A nanobody against a Streptomyces SMI1/KNR4 family protein

The target was an SMI1/KNR4 family protein from Streptomyces, possibly a single domain of it: MTIDHVQDVISMLGPPQGAHADPEAWRTLEDRLGLRLPDSFKALTDMYAPVQLNEHLFLEHPATARWNLGASMDSTIAAFRRSRSAEREGHLFGGPDGLVPLLGTDRGEYLFFASGATSGGERLVASNGDEPVLYDYRVDFAEWLHRYLIGEPMFGPGSEAFYEGPVVLESMSLKEGDEVRVWYGPDRGM

The starting binder was a nanobody of 122 residues: QVQLVESGGGSVQAGGSLRLSCAASGSTSRINLMGWYRQAPGKQRELVAAISKRGRTEYADFVKGRFTISRDNAKNTVYLQMNSLKPEDTAVYYCKANAPLGEGSFAFDAYWGQGTQVTVSS

Modelled complex:
């Protein structure tokens, strides 16, 4: 039996709401980045984004005008390229060989993707925003997100953010003045 | 531009209590997450507690229910009630506020206070 971490995330977030399957948006983004993004990241993003999880983690979508993933990637890459902090030391940001940001949190944490074509595999690289160091996670995105949601320290040591009860999902307004919708994932027996 | 001003630090005997306050001023409308960190001499700065705009809280394991974070959004002020203080709690306590840059960026403006000393004597 093959374990599917996408299903583990769905079991915590509930059925997809407002799914936005847009293969052309993904192709356009990947062409511009010069790399392929993880399949589980694209799938979960299509199922739920744009969405805020537990008031903390933000998922954005490449097909929406507001909360646009590609725009957020570009701006974040530009910001990290300008930085002279220790986090930047020894790392490339953007491009097929560099770190590409997938998401951020309201704590100033970032999750990056490295394709690993020349280094022996894909990896996720996390910044907790408080320390001048990056943390490697050699798991796919769905596994990373599931472990984050169950309270593991997925932004480096001491970064665990455990929330008792169902995951809280919040819509990210696509137009100014749109009503914010809040809903809950399934009861986890916690 | 955001300024954070901590208050309420000081000296107390073990078992005592202190209440820290952190008031944000300036361009505060975008502040989402606020929290408290601490740093003892020779140690790394560590999270103590954080609270979101809608009131979801997060506490470090060493708090063990002794500290409570709360927030008054109308005053842009966060509080840390510290009970059952131990000598190990002696540190400089820093307020932090995060303000996302908005749509089209994952980046955040992070703002720190100057710190307030807490000293717990046995």
């Amino acid at each position: 039996m093959t374990i599917d971490h996408v299903q583990d995330v769905i079991s915590m977030l509930g059925p997809p709401q407002g799914a936005h399957a847009d293969p052309e948006a993904w192709r356009t983004l990947e062409d511009r980045l010069g790399l392929r993004l993880p399949d589980s990241f694209k799938a979960l993003t299509d199922m739920y984004a744009p969405v805020q999880l537990n008031e903390h983690l933000f998922l954005e979508h490449p097909a929406t005008a507001r909360w646009n993933l590609g725009a957020s990637m570009d701006s974040t890459i530009a910001a990290f390229r300008r930085s002279r902090s220790a986090e930047r030391e020894g790392h490339l940001f953007g491009g097929p060989d560099g770190l590409v940001p997938l998401l951020g949190t309201d704590r100033g944490e970032y999750l990056f993707f490295a394709s690993g074509a020349t280094s022996g595999g894909e990896r996720l690289v996390a910044s907790n925003g408080d320390e001048p160091v990056l943390y490697d996670y050699r798991v796919d995105f769905a596994e990373w997100l599931h472990r984050y949601l169950i309270g593991e320290p997925m932004f480096g040591p001491g970064s665990e953010a455990f929330y008792e009860g169902p995951v809280v999902l919040e819509s990210m307004s696509l137009k100014e003045g749109d009503e914010v919708r809040v809903w809950y994932g399934p009861d986890r027996g916690m | 531009q955001v300024q954070l001003v901590e208050s309420g630090g000081g000296s107390v005997q073990a078992g005592g209590s202190l209440r820290l306050s952190c008031a944000a001023s300036g361009s505060t409308s975008r502040i989402n997450l606020m929290g408290w960190y601490r740093q003892a001499p020779g140690k790394q700065r560590e999270l103590v507690a954080a609270i979101s705009k809608r009131g979801r809280t997060e506490y470090a394991d060493f708090v063990k229910g002794r500290f409570t974070i709360s927030r008054d959004n109308a005053k842009n002020t966060v509080y840390l009630q510290m009970n059952s203080l131990k000598p190990e709690d002696t540190a400089v306590y820093y307020c932090k506020a995060n303000a996302p840059l908005g749509e089209g960026s994952f980046a955040f403006d992070a703002y720190w206070g100057q710190g307030t000393q807490v000293t717990v004597s046995s």

The site combined a hydrophobic patch, including the target's Phe58, Leu69 and Tyr110, with charged loops bearing Glu55, Arg66, Asp106, Arg107 and Asp130. The nanobody's CDR3 covered the patch, while CDR2 faced the target's Glu55. Residues are numbered sequentially along each chain, not by an antibody scheme.

Every structure and outcome here was computed, not measured. Each step made substitutions in the baseline, the best binder so far, and was compared with it.

We began with Gly104Tyr in CDR3, where the glycine only grazed the target's Ser72. The modelled interaction got stronger, and this became the baseline. The tyrosine lay against the target's Arg66 and Trp67, hydrogen bonding to the former and pairing backbones with the latter. The binder's Ser105 gained a hydrogen bond to the target's Ser72, while its Glu103 lost a salt bridge to Arg66. The ring's new contacts probably outweighed that loss.

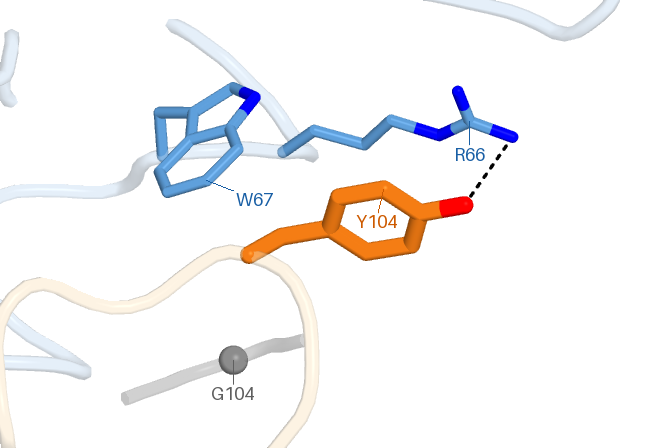
Gly104Tyr beside the target's Arg66 and Trp67, with the old binder laid onto the new pose, the old residue in gray, the new in orange and target residues in blue. Each close-up shows one of several predicted models, with close polar atoms joined by dashes; only those that persist from model to model count as bonds in the text.

Next came Ala50Val + Tyr59Gly, at two CDR2 positions with no lasting target contact. The pair was predicted to be tolerated, and the baseline stayed. The valine just brushed the target's Arg107 and the glycine touched nothing, so little had changed at the interface.

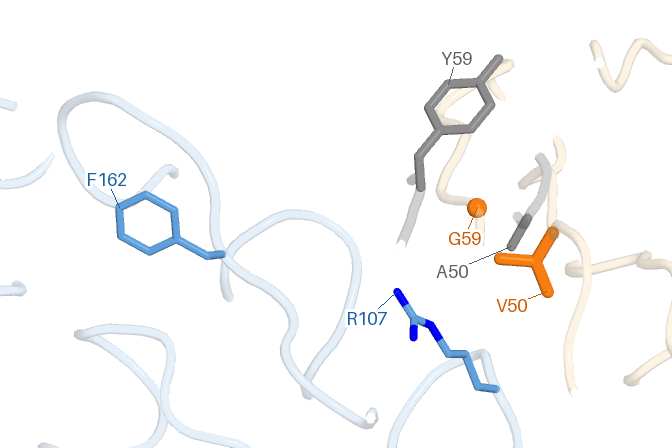
Ala50Val + Tyr59Gly, with the target's Arg107 and Phe162.

Phe106Tyr changed a CDR3 ring nestled among the target's Phe58, Glu60, Leu69, Ser72, Tyr110 and the strand from Pro101 to Gly104. The predicted interaction was about the same, so phenylalanine remained. Tyrosine kept most of the packing and hydrogen bonded to the backbone of the target's Pro101, but lost Leu69 and a backbone hydrogen bond to Ser72. The pocket apparently accepted either ring.

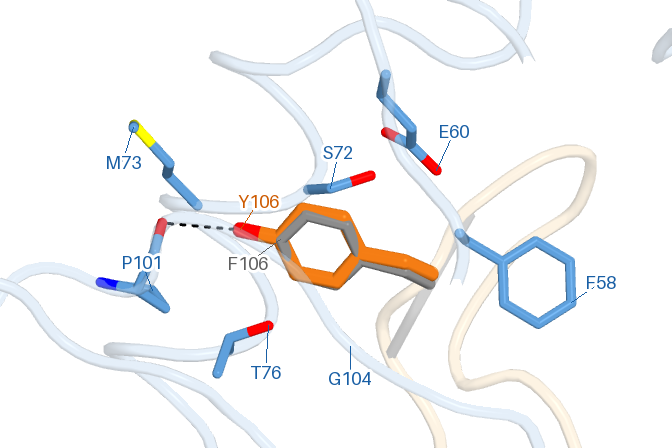
Phe106Tyr among the target's Phe58, Glu60, Ser72, Pro101 and Gly104.

Asn98Glu replaced a CDR3 residue resting on the target's Asp106 and Arg107. It was expected to hurt badly and was discarded. No reliable binding pose emerged, leaving no contacts to read, although a carboxylate so near the target's Asp106 might well be repelled.

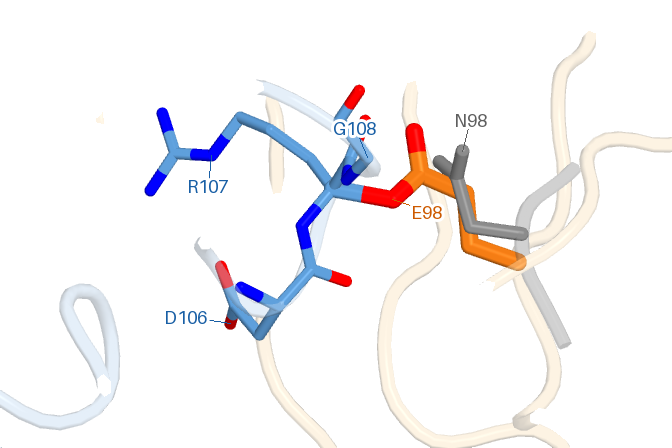
Asn98Glu with the target's Asp106, Arg107 and Gly108.

Arg54His + Arg56Thr changed two CDR2 arginines. The first formed a salt bridge with the target's Glu55, and the second lay along Asn54, Glu55 and Tyr163, hydrogen bonding to the Asn54 backbone. The modelled interaction weakened, and both arginines stayed. Histidine made no persistent contact, and threonine only hydrogen bonded to Glu55. This acidic area probably suited long, positive side chains, though the two effects could not be separated.

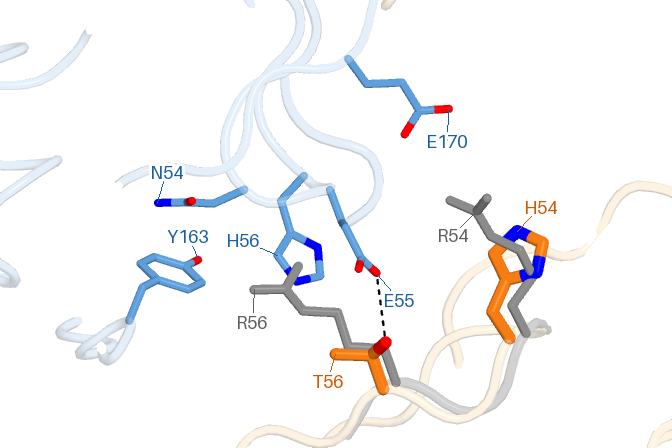
Arg54His + Arg56Thr near the target's Asn54, Glu55, Tyr163 and Glu170.

In CDR1 we tried Asn32Asp + Leu33Asp. The asparagine skimmed the target's Asp106, and the leucine sat against Asp106 and Arg107. The prediction hardly moved, and the baseline was unchanged. Both aspartates came near the like charge of Asp106, but the binder's Asp33 also formed a salt bridge with Arg107, so attraction may have offset repulsion.

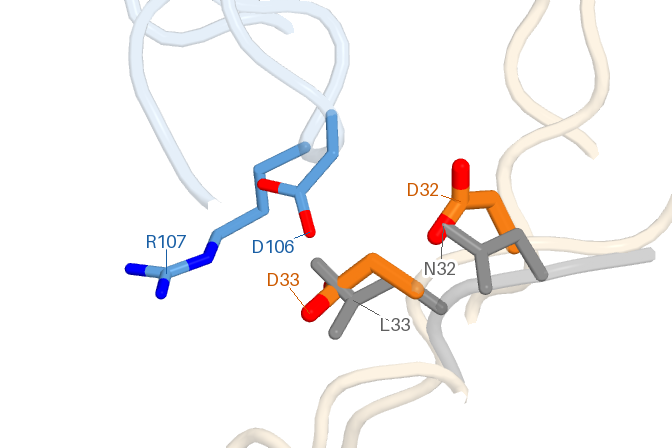
Asn32Asp + Leu33Asp beside the target's Asp106 and Arg107.

Asn98Asp returned to the asparagine lying on the target's Asp106 and Arg107. This was predicted to be damaging and was dropped. Again the pose was too uncertain to interpret. Since aspartate is nearly the same size as asparagine, the likely trouble was its charge or the loss of the amide's hydrogen bond donor.

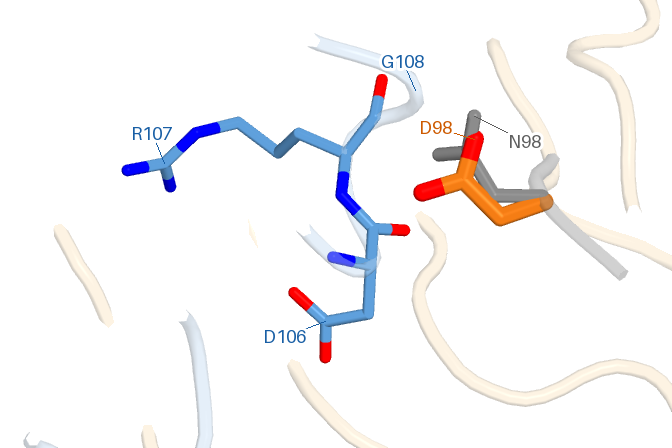
Asn98Asp laid onto the earlier design's pose, with the target's Asp106, Arg107 and Gly108.

Tyr59Trp enlarged a CDR2 residue that had no regular contact with the target. It was expected neither to help nor to hurt, and was not kept. Tryptophan found no partner either, and the binder's Phe106 lost its backbone hydrogen bond to the target's Ser72 at no evident cost. Position 59 seemed to matter little.

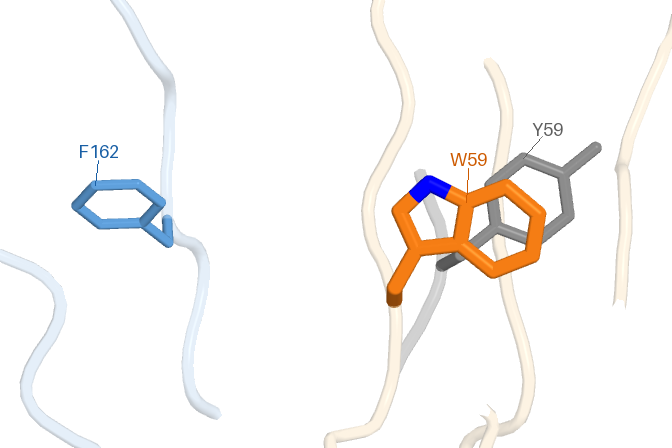
Tyr59Trp with the target's Phe162.

Phe106Asn revisited the ring enclosed by the target's Phe58, Leu69, Tyr110 and the Pro101 to Gly104 strand. The modelled interaction got weaker, and the ring was retained. Asparagine hydrogen bonded to the target's Ser72 and the Phe58 backbone, but packed only against Phe58 and Glu60. Given that tyrosine had been tolerated, the pocket probably needed filling more than it needed polar bonds.

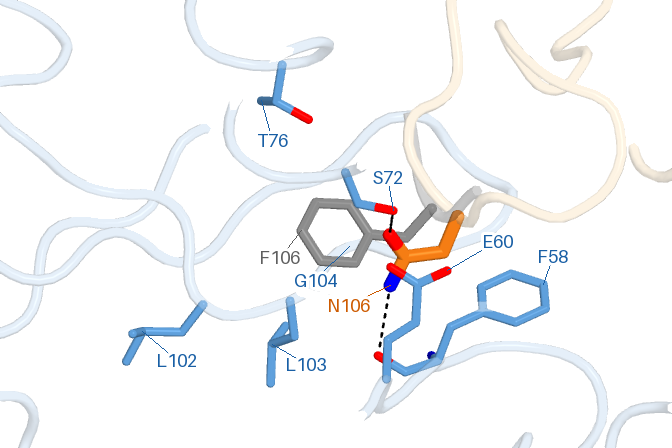
Phe106Asn among the target's Phe58, Glu60, Ser72 and Leu102 to Gly104.

Tyr104Lys exchanged the binder's ring that lay against the target's Arg66 and Trp67. It was expected to hurt, so tyrosine stayed. The variant had no dependable pose. Losing the flat ring and putting a positive charge beside an arginine were both plausible causes.

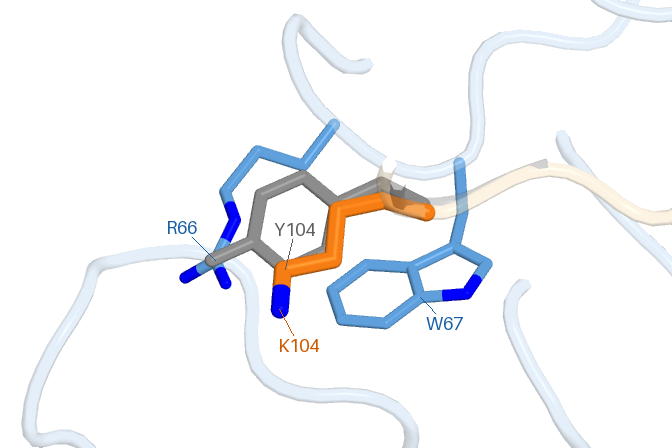
Tyr104Lys with the target's Arg66 and Trp67.

Glu58Ser altered a CDR2 glutamate that formed a salt bridge with the target's Arg107 and touched Tyr163. The substitution was predicted to be advantageous and joined the baseline. Serine gave up those contacts and settled against the target's Phe162. Perhaps a small, neutral residue let this aromatic loop sit more comfortably, and an exposed salt bridge can be worth little when it competes with water.

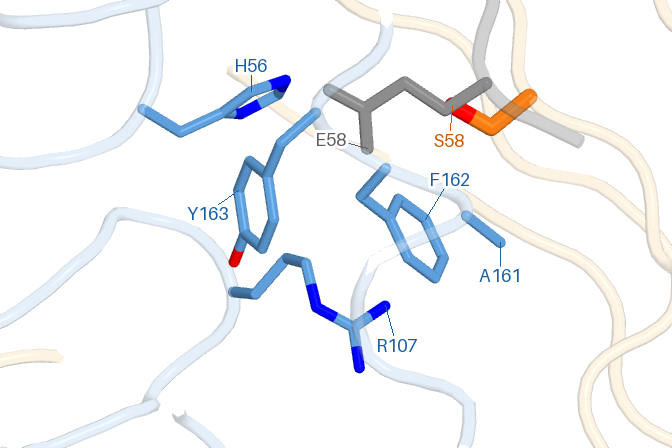
Glu58Ser near the target's Arg107, Phe162 and Tyr163.

Then came Asn98Gln + Phe108Val in CDR3. The asparagine touched the target's Asp106 and Arg107 and hydrogen bonded to the Arg107 backbone, while the phenylalanine leaned on Phe58 and Asp106. Together they weakened the modelled interaction and were set aside. Glutamine bonded to the target's backbone at Arg107 and Gly108 but lost Asp106. Valine kept a backbone hydrogen bond to the target's Tyr110 but none of the ring's packing, and the binder's Phe106 lost its bond to Ser72. Lost packing was a plausible cause, though neither substitution was tested alone.

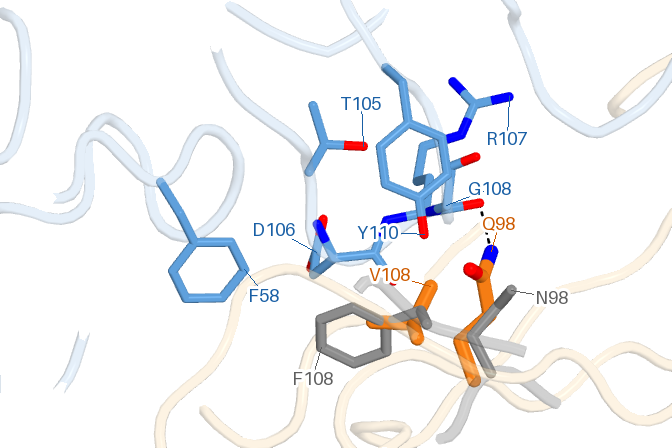
Asn98Gln + Phe108Val with the target's Phe58, Asp106, Arg107, Gly108 and Tyr110.

Asn32Asp + Ala107Leu paired the CDR1 residue skimming the target's Asp106 with a CDR3 alanine that touched only Ser75. This was expected to help greatly, and both substitutions entered the baseline. Leucine reached the target's helical Ser75, Thr76 and Ala79 as well as Tyr110, while the aspartate sat near the like charge of Asp106. The binder's Tyr37 gained a hydrogen bond to the target's Arg107, and its Phe106 lost the one to Ser72. Wider hydrophobic packing was an attractive explanation, but without single variants the credit belonged to the pair.

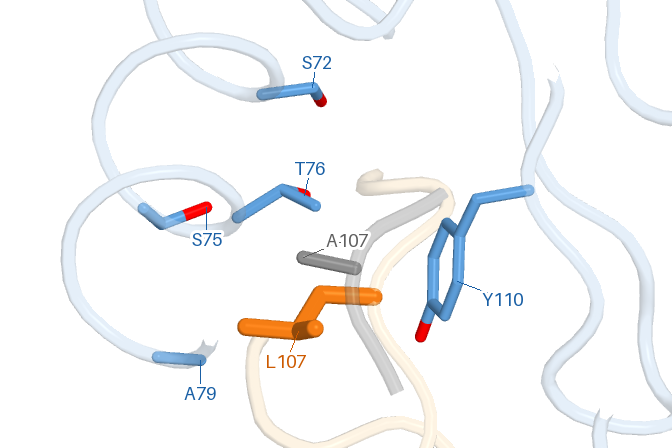
Ala107Leu against the target's Ser75, Thr76, Ala79 and Tyr110.

Ser52Thr added a methyl group to a CDR2 serine that hydrogen bonded to the target's Glu55 and touched Tyr163. The prediction was for damage, so serine remained. Threonine kept the hydrogen bond but packed against Glu55 instead of Tyr163. The binder's Phe108 lost contact with the target's Thr105, while its Lys96 gained a bond to the Arg107 backbone. The branched side chain may have disturbed a close fit, but these small shifts did not clearly explain the result.

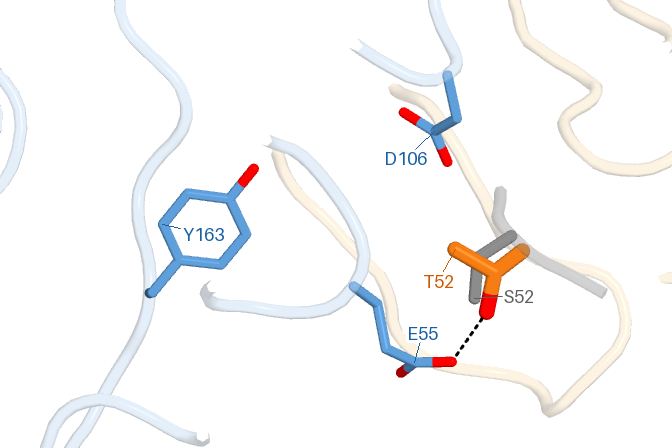
Ser52Thr with the target's Glu55, Asp106 and Tyr163.

We then tried Arg56Ser + Lys96Arg. The arginine lay along the target's Glu55 and Tyr163 and hydrogen bonded to the backbone at Glu164 and Pro166. The CDR3 lysine formed a salt bridge with Asp130 and bonded to the Gly129 backbone. The modelled interaction became weaker, and neither was adopted. Serine made only a hydrogen bond to Glu55. Arg96 preserved the lysine's contacts and added a bond to the target's Arg107 backbone, which the binder's Asn98 lost. Shortening position 56 was again a suspect, though again not in isolation.

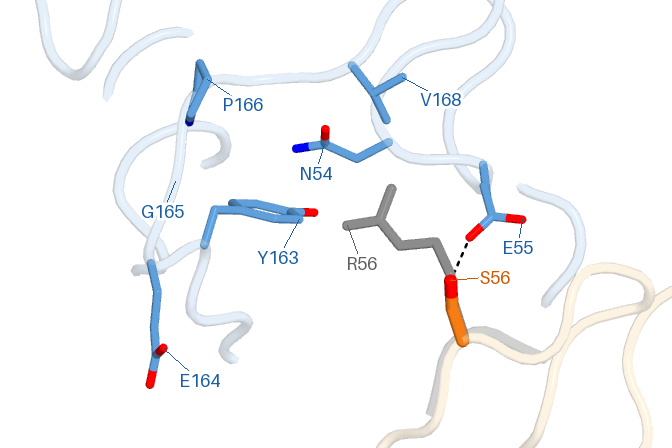
Arg56Ser near the target's Glu55 and Tyr163 to Pro166.

Tyr104Ile was another substitution of the tyrosine that met the target's Arg66 and Trp67. It was predicted to be severely damaging and was rejected. Isoleucine touched only the target's Ser72, and hydrogen bonds vanished from the binder's Tyr37, Ser105 and Phe106. With glycine and lysine also behind tyrosine, its ring and hydroxyl seemed to anchor the loop in a way that bulk alone could not.

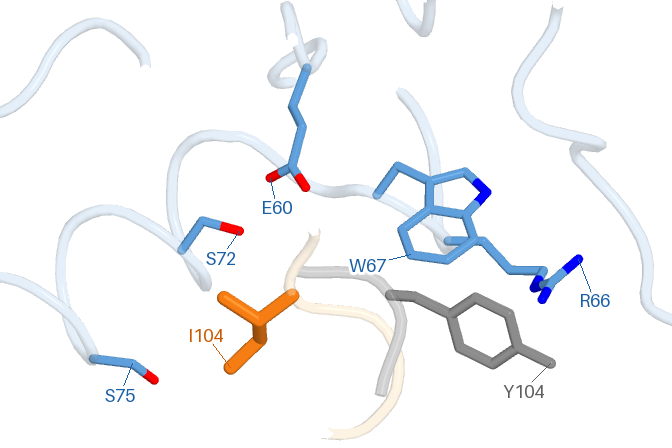
Tyr104Ile with the target's Glu60, Arg66, Trp67 and Ser72.

Arg56Tyr + Phe108Trp changed the arginine spanning the target's Glu55 and Tyr163 to Pro166 loop, and the ring lying on Phe58, Thr105 and Asp106. The modelled interaction got much weaker, and the baseline stood. Tyrosine touched only Glu55, and tryptophan lost Thr105. The binder's Arg54 lost its salt bridge to Glu55 and its Tyr37 the bond to Arg107, despite new contacts from its Gln44, Lys96 and Trp112. The larger rings may have shifted the whole binder, but either substitution could have been responsible.

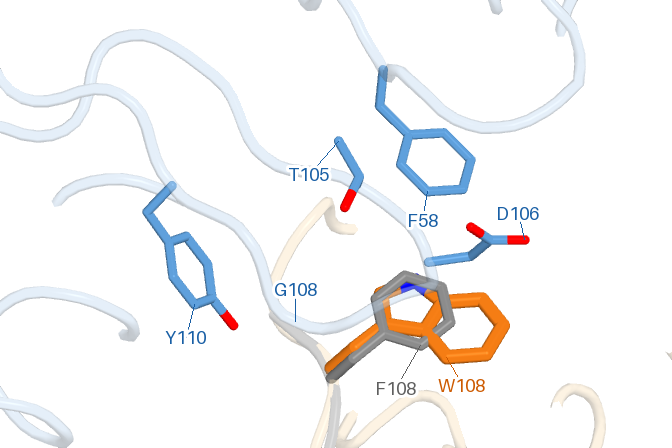
Phe108Trp with the target's Phe58, Thr105, Asp106 and Tyr110.

The best design carried Asn32Asp + Glu58Ser + Gly104Tyr + Ala107Leu. Its interface was modelled with confidence, and its predicted interaction was far stronger than at the start: QVQLVESGGGSVQAGGSLRLSCAASGSTSRIDLMGWYRQAPGKQRELVAAISKRGRTSYADFVKGRFTISRDNAKNTVYLQMNSLKPEDTAVYYCKANAPLGEYSFLFDAYWGQGTQVTVSS

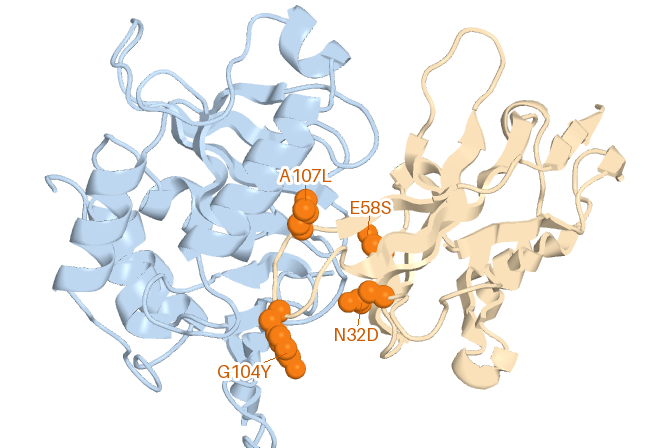
The final complex, with the target pale blue, the binder pale orange and the side chains that differ from the start as orange spheres.

For this target, the predictions favored an interface carried by CDR3. They preferred tyrosine at binder position 104 against the target's Arg66 and Trp67, and phenylalanine or tyrosine at 106 to fill the pocket. Leucine at 107 along the helix and phenylalanine at 108 on the target's Phe58 completed the patch, though both were judged only in paired substitutions. Around it, they favored the binder's neutral Asn98, a positive residue at 96 facing the target's Asp130, small serines at 52 and 58, and probably arginines at 54 and 56 by the target's Glu55. Binder positions 32, 33, 50 and 59 appeared more forgiving. The predictions argued against an acid at 98, lysine or isoleucine at 104, a small polar residue at 106, threonine at 52, and, less certainly, replacing Arg56 or resizing Phe108.